Designing a minibinder against CheW

The target is CheW, a coupling protein in bacterial chemotaxis, here from a Gemmatimonadaceae bacterium.

Target sequence: MGSTRTLLFRVGERVYGCDIAAVREIVPFRPATRLPGAPPYVLGLINLRGILTTVLDLGGWLEPERSPAEGGSIVLVDHGARHVGLAVDEMLDVQGIVPEPLGDVASGRGGVLKGVGRMDETVVILLDVSTLVEQVLA

Starting binder, 77 residues: MSEEERKTYELIRNSPEFKEAIEKLGDKIKSIEVDVRYGLKVPGYENMHIKIRDKETDDIIIFFASKDGEVYAVKVP

Predicted starting complex, target first:
């Protein structure tokens, strides 16, 4: 069974992963400029070398009662002309992950959670970044 | 550009916030960009926005409007 090169990162006490092909760059966390009226999981905008990037608090989106992200890293992804950053608590590794279906993956979060895998004995929750960006920034 | 987008553009362009920024920056303006396609995606606000880039600092001031017609200016350093 084939594996997929997967960027692994921690949000809260869980390990998540996404296809590294979706990732443009990873930068250290930096405070975002808040936009009035934006949902809590939208931290705001950052200006990366003249390119405005919308920073999403992945932890806050996944667990709405969680405190807003204040550190870690930002995983930069592009989706069409959209420049988006995902704030995560800790970058871990890049590994080949063999995906396994969750059964109810399509019923949760509209396809954003596309499956699971394993890093040794740790469960990795696999995200579809393009679907995430489309749902959050629709 | 749609009629609604033109109305928002004119609202922003004629706002005190925008005029003050133009006057204050003057020759420091590197670019003025109008975006109607990929907007802010903020509930209660028009997607259309205008960005002014400062050539000395590379700061961006983004101008956008609520659906109620209030204009906001936000500086993104």

The target's site includes a loop running from T33 to P39, strand residues L45, I46, N47, L52, T54 and R82, loop residues R30, V42 and G50, and helical V136 and L137. All structures and outcomes here are model predictions, not experimental findings. Each round changes the binder, starting from the best design so far, called the template.

1. Would swapping the template for the R37E variant improve our hit? Yes, it is a predicted improvement. This loop position makes no lasting contact with the target as either arginine or glutamate, so contacts don't explain the benefit of reversing its charge. R37E joins the template.

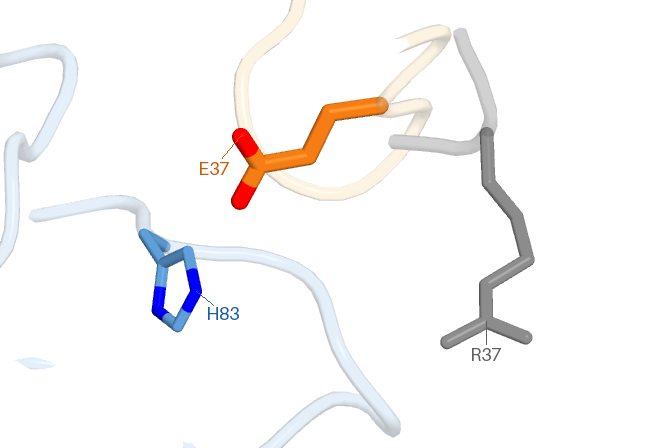
R37E near target H83, with the old side chain gray, the new one orange and target residues blue. Dashes in these pictures mark polar contacts in a single prediction; only those that persist from model to model count as bonds in the text.

2. Would ordering R53K give us a better binder? No, the prediction is an equivalent one. On the binder's second strand, lysine hydrogen-bonds to the backbone of target G50 just as arginine does, so either long, positive donor seems adequate. The template keeps R53.

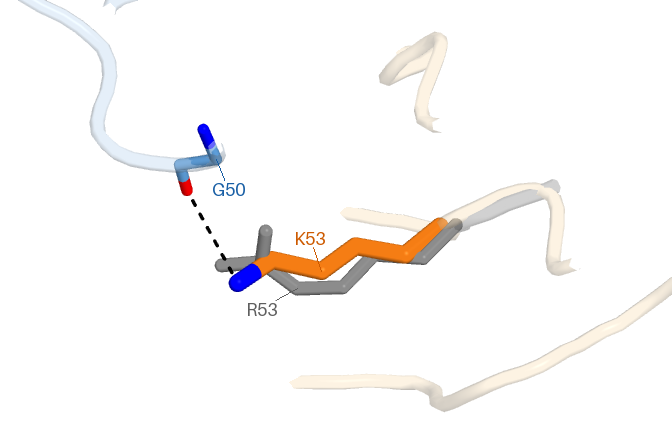
R53K beside target G50.

3. What does K41T do to complex formation? It is predicted to leave it about the same. The loop lysine rests against target L137, while the shorter threonine only grazes that residue and target R82. The lysine's packing appears dispensable, and the template stays as it is.

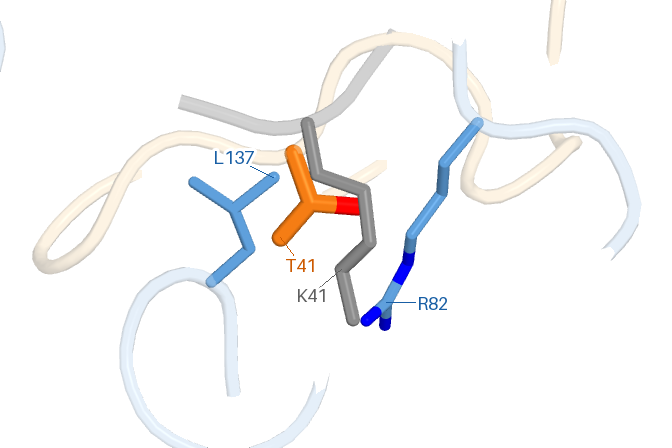
K41T with target R82 and L137.

4. Does a variant with G39P, K41A and F64Y bind more tightly or more loosely? More tightly, by prediction. In the binder's loop, P39 trades glycine's backbone hydrogen bond with target H83 for packing against target R82 and L137, and A41 contacts target V42 instead of L137. On the third strand, Y64 keeps phenylalanine's contact with target L35, drops L45 and adds a hydrogen bond to the target's P36 backbone. A stiffer loop and an extra hydroxyl could both help, but the credit can't be divided. All three changes carry forward.

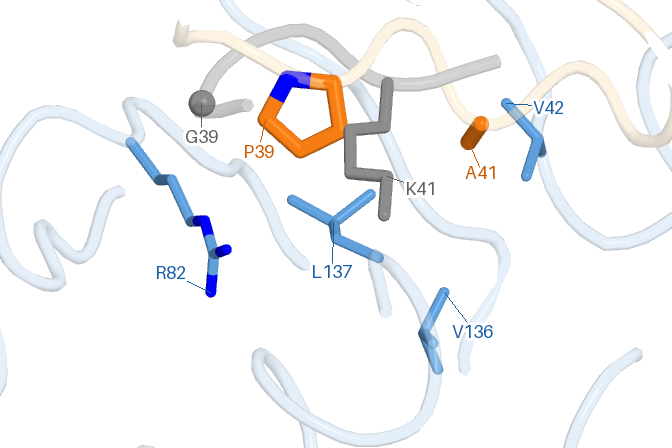
K41A and G39P with target V42, R82, V136 and L137.

5. Could M48P with H49V weaken the interaction? Unlikely; the pair is predicted to strengthen it. Neither position, in a loop and on the second strand respectively, steadily touches the target before or after, and binder Y38 actually loses its contacts with target R82 and H83. The benefit may lie in the binder's own fold. Both changes enter the template.

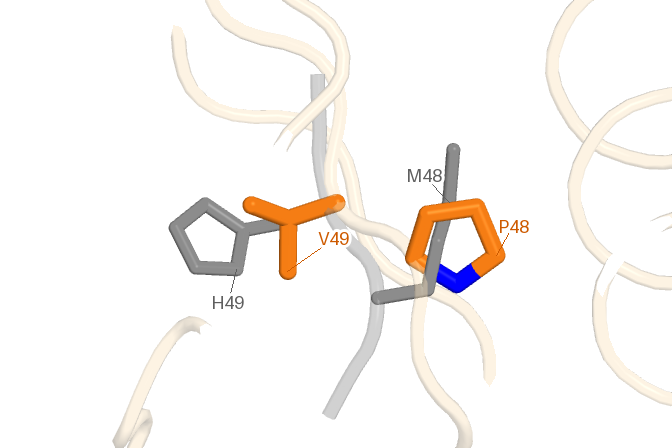
M48P and H49V, with no target residue close enough to draw.

6. Does V42L leave binding better or worse? Far worse, the model predicts. The binder's loop valine nestles against target L35, G37 and A38, and leucine keeps L35 and A38 but loses G37. Both are hydrophobic, so shape is the likely problem: the longer side chain may not seat against this loop. Valine stays.

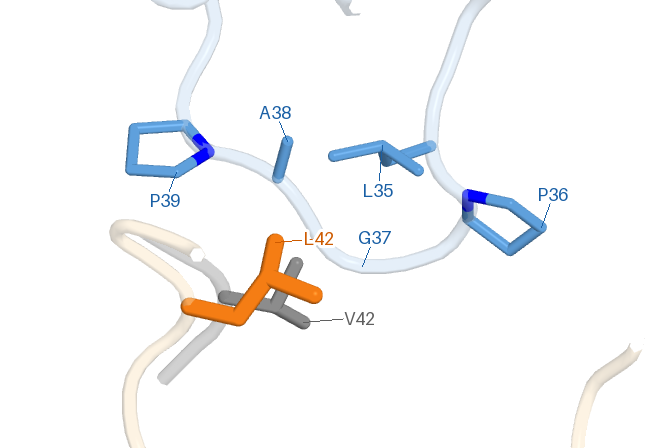
V42L against the target loop from L35 to P39.

7. Would moving to the I62K variant improve our hit? No, it is a large predicted setback. Isoleucine on the third strand covers target L45 and L52, whereas lysine touches only L52, and binder R53 loses its bond to target G50. A charge probably sits badly against these leucines, so the template keeps I62.

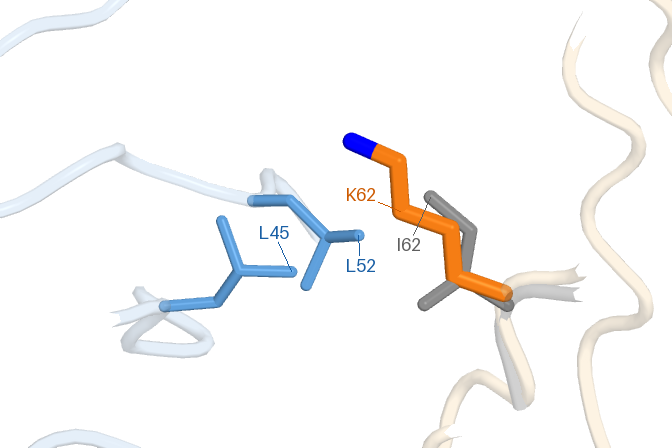
I62K with target L45 and L52.

8. Would V76S be a better binder to order? No, it is expected to be much worse. Valine on the fourth strand packs against target T33, L45, I46, N47 and L52, and its backbone hydrogen-bonds to N47. With small, polar serine, the binder can't be placed reliably at all, which suggests V76 is an anchor. It stays.

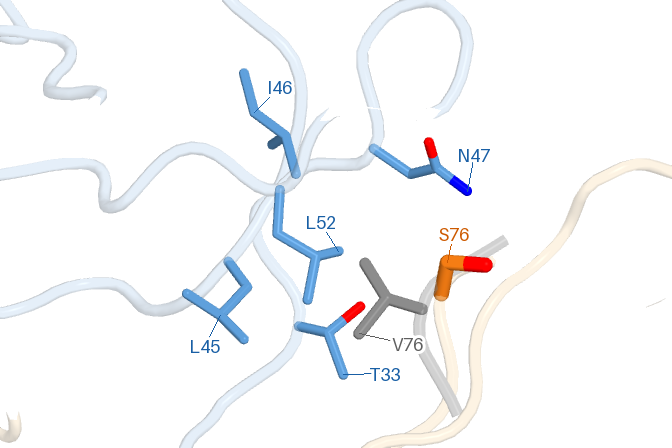
V76S laid onto the template's pose, with target T33, L45, I46, N47 and L52.

9. How do P39G, A41V and Y64F together affect complex formation? It is predicted to be strongly disfavored. G39 merely brushes the target where proline packed against R82 and L137, and F64 lacks the hydrogen bond to target P36. V41 picks up target R82 and L137 and a backbone bond to T54, but binder V42 leaves target G37 and A38. The new contacts apparently don't repay the losses, and the set is dropped.

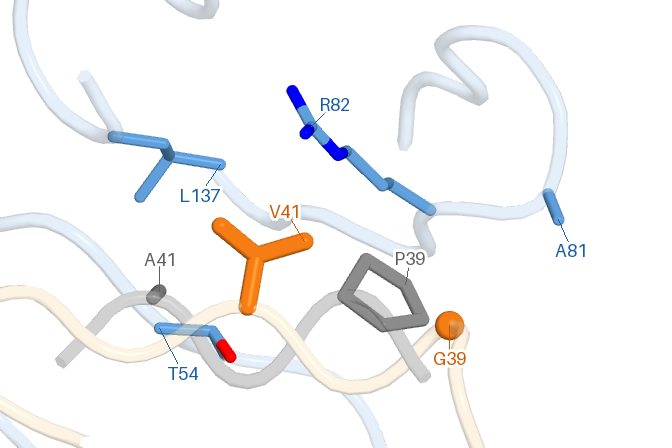
A41V and P39G with target T54, A81, R82 and L137.

10. Is binding tighter or looser with E3K, A41P and R53K? Neither; it is modelled as about the same. Position 3, in the first helix, makes no steady contact either way, and K53 preserves the bond to target G50. P41 adds target L35, T54 and L137 to alanine's contact with target V42, yet broader packing brings the trio no net gain. The template is unchanged.

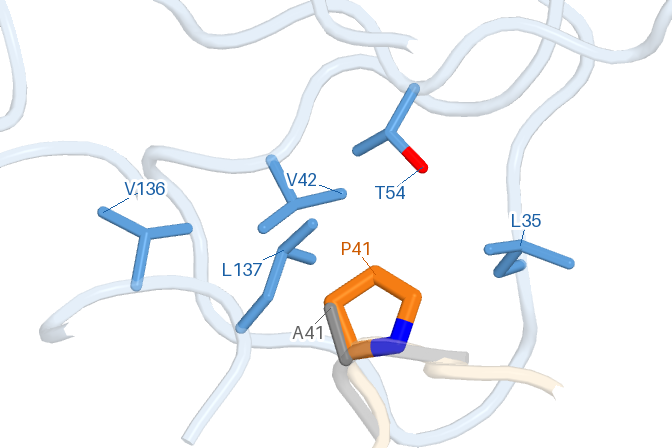
A41P with target L35, V42, T54, V136 and L137.

11. Could P39G with Y64F weaken the interaction? Yes, it is predicted to weaken it greatly. Glycine gives up the packing on target R82 and L137, phenylalanine gives up the bond to target P36, and the binder shifts. So the loss in round 9 doesn't require A41V. The template retains proline and tyrosine, at least one of which seems important.

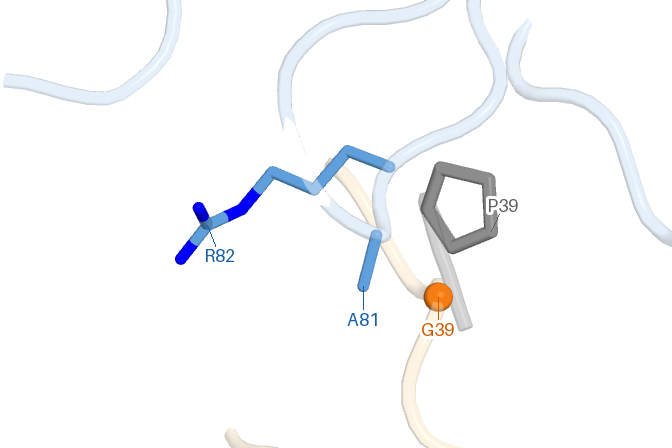
P39G near target A81 and R82.

12. Do Y38R and I62N leave binding better or worse? Much worse, by prediction, with no trustworthy pose. The loop's Y38 only skims target L45 and L52, while I62 packs against both. Asparagine at 62 is the likelier culprit, given how lysine fared there, though the arginine may contribute. Neither is kept.

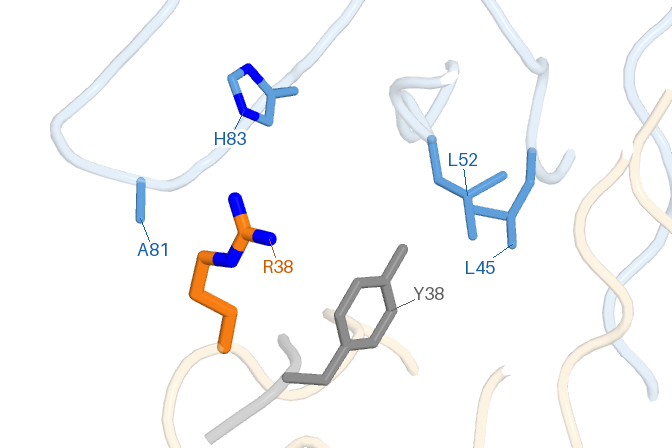
Y38R laid onto the template's pose, with target L45, L52, A81 and H83.

13. Would adopting A41M and P43M improve our hit? No, the model sees a major setback. M41 contacts target R82 instead of target V42, and M43 moves from target P39 to G37 and A38. Binder V42 loses target L35 and G37, so two long, flexible side chains may be disturbing the loop's fit. The template stands.

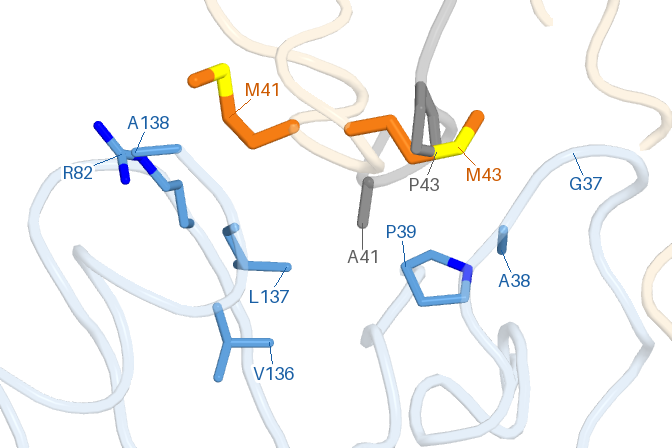
P43M and A41M with target G37, A38, P39, R82 and L137.

14. Would ordering P39L, I60N and P77A get us a better binder? No, a far worse one is predicted, with no dependable pose. The changes replace the proline against target R82 and L137, a third-strand isoleucine against target L52, and a terminal proline with only glancing contacts. Lost loop rigidity or a polar group beside the leucine could each be responsible. All three are discarded.

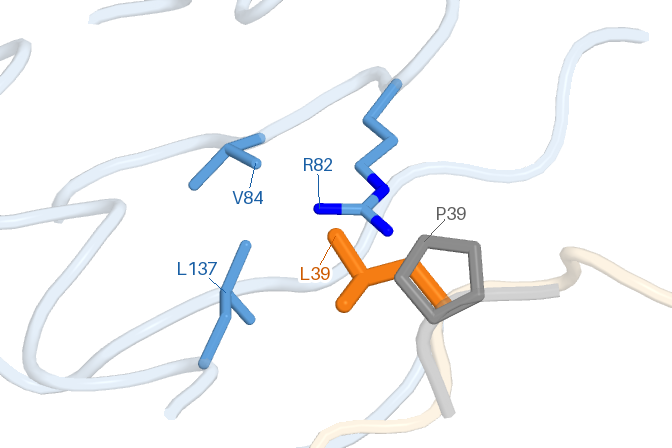
P39L with target R82, V84 and L137.

15. What happens to complex formation with A41V and Y64F? The model strongly disfavors it. V41 keeps target V42 and adds V136 and L137, while F64 touches target L35 and P36 without the hydrogen bond. Y64F is common to this round and rounds 9 and 11, which points to the hydroxyl, although that change is never tested alone. The pair is set aside.

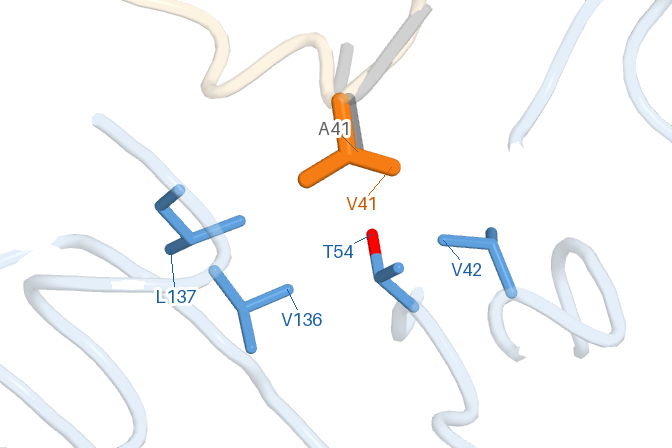
A41V with target V42, T54, V136 and L137.

16. Does the variant with Y38G and V74R bind more tightly or more loosely? Far more loosely, according to the prediction. Glycine removes a ring that made only light contact. On the fourth strand, arginine lies against target P36 where valine packed on target L35, and binder Y64 loses its hydrogen bond. A bulky charge may disrupt this nonpolar patch, or glycine may loosen the loop. The template takes neither.

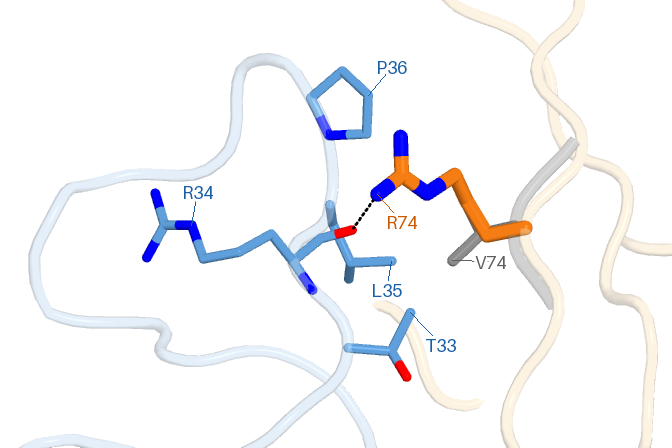
V74R with target T33, R34, L35 and P36.

17. Could A41F with V76W weaken the interaction? Yes, severely, the model predicts. F41 trades target V42 for R82, L137 and a backbone bond to T54. W76 touches the same five target residues as valine but loses the backbone bond to N47, and the pose shifts. One or both rings may be too large, and neither is kept.

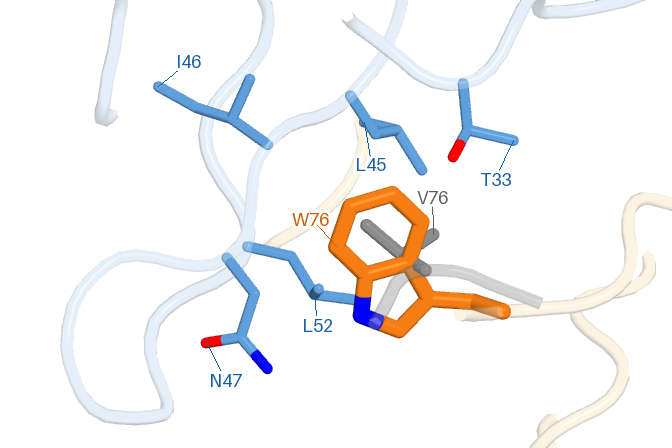
V76W with target T33, L45, I46, N47 and L52.

18. Does Y72F leave binding better or worse? Neither; predicted binding looks about equal. Both rings, on the fourth strand, lie against target P36. Unlike that of Y64, this hydroxyl makes no bond to the target, so the ring appears sufficient. The template keeps Y72.

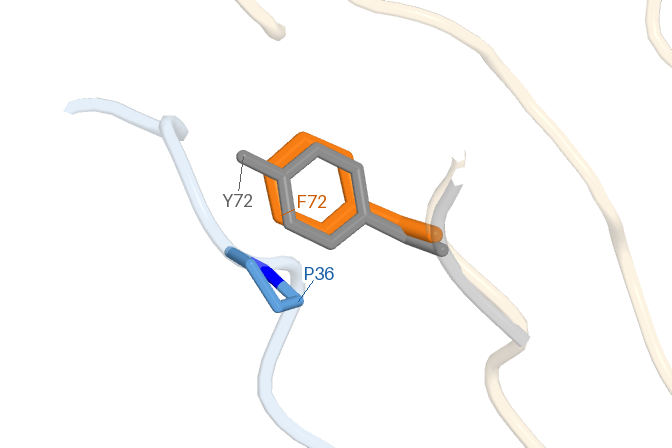
Y72F beside target P36.

19. Would swapping in V76T improve our hit? No, it is a large predicted setback. Threonine has nearly valine's shape, with a hydroxyl replacing one methyl, yet it keeps only target L45 and L52 and loses the backbone bond to N47. Taken with the serine result, this suggests that the spot needs a fully nonpolar side chain. V76 remains.

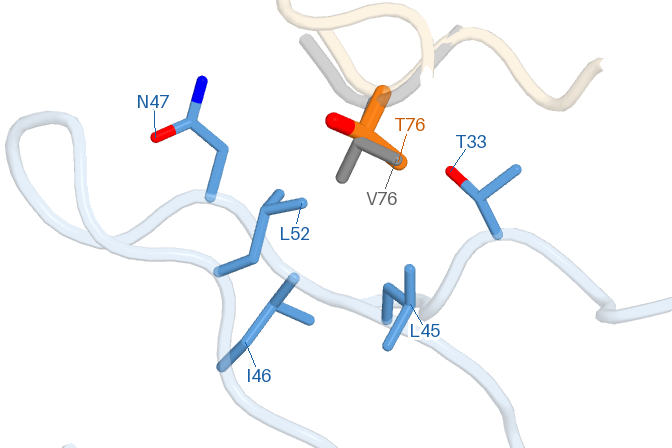
V76T with target T33, L45, I46, N47 and L52.

The best design overall is the template from round 5, carrying R37E, G39P, K41A, M48P, H49V and F64Y. It is predicted to be far better than the starting binder, with a confidently modelled interface.

Final sequence: MSEEERKTYELIRNSPEFKEAIEKLGDKIKSIEVDVEYPLAVPGYENPVIKIRDKETDDIIIFYASKDGEVYAVKVP

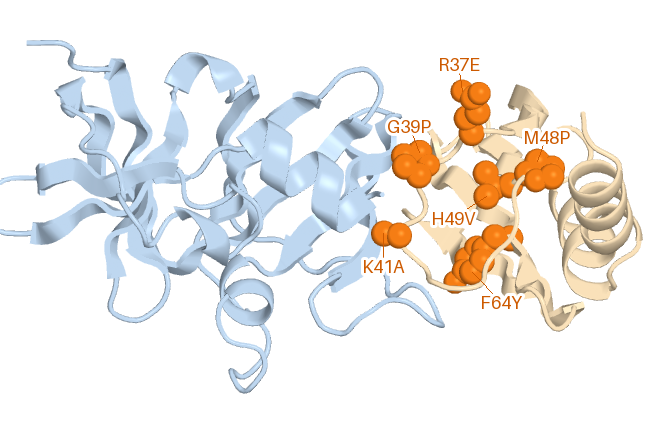
The final complex, with the target pale blue, the binder pale orange and side chains that differ from the start as orange spheres.

The predictions favor a binder that covers the target's L45 and L52 with branched hydrocarbon side chains: V76 and I62, supported by I60. Backbone hydrogen bonds from binder V76 and D58 to target N47 flank this packing, and either arginine or lysine at 53 reaches target G50.

Along the target's L35 to P39 loop, they favor valine at binder position 42, a ring at 72 and, on evidence from combined changes, tyrosine at 64, valine at 74 and proline at 43. Binder P39, against target R82 and L137, also looks worth keeping. Position 41 appears more forgiving, although valine, methionine and phenylalanine occur there only in losing combinations. Away from the interface, E37 and the P48 and V49 pair are favored too.

The predictions argue against polar or charged side chains at 62, polar ones at 76, leucine at 42, and probably a bulky ring at 76 or loss of the hydroxyl at 64. On this target, a close fit seems to count for more than extra contacts.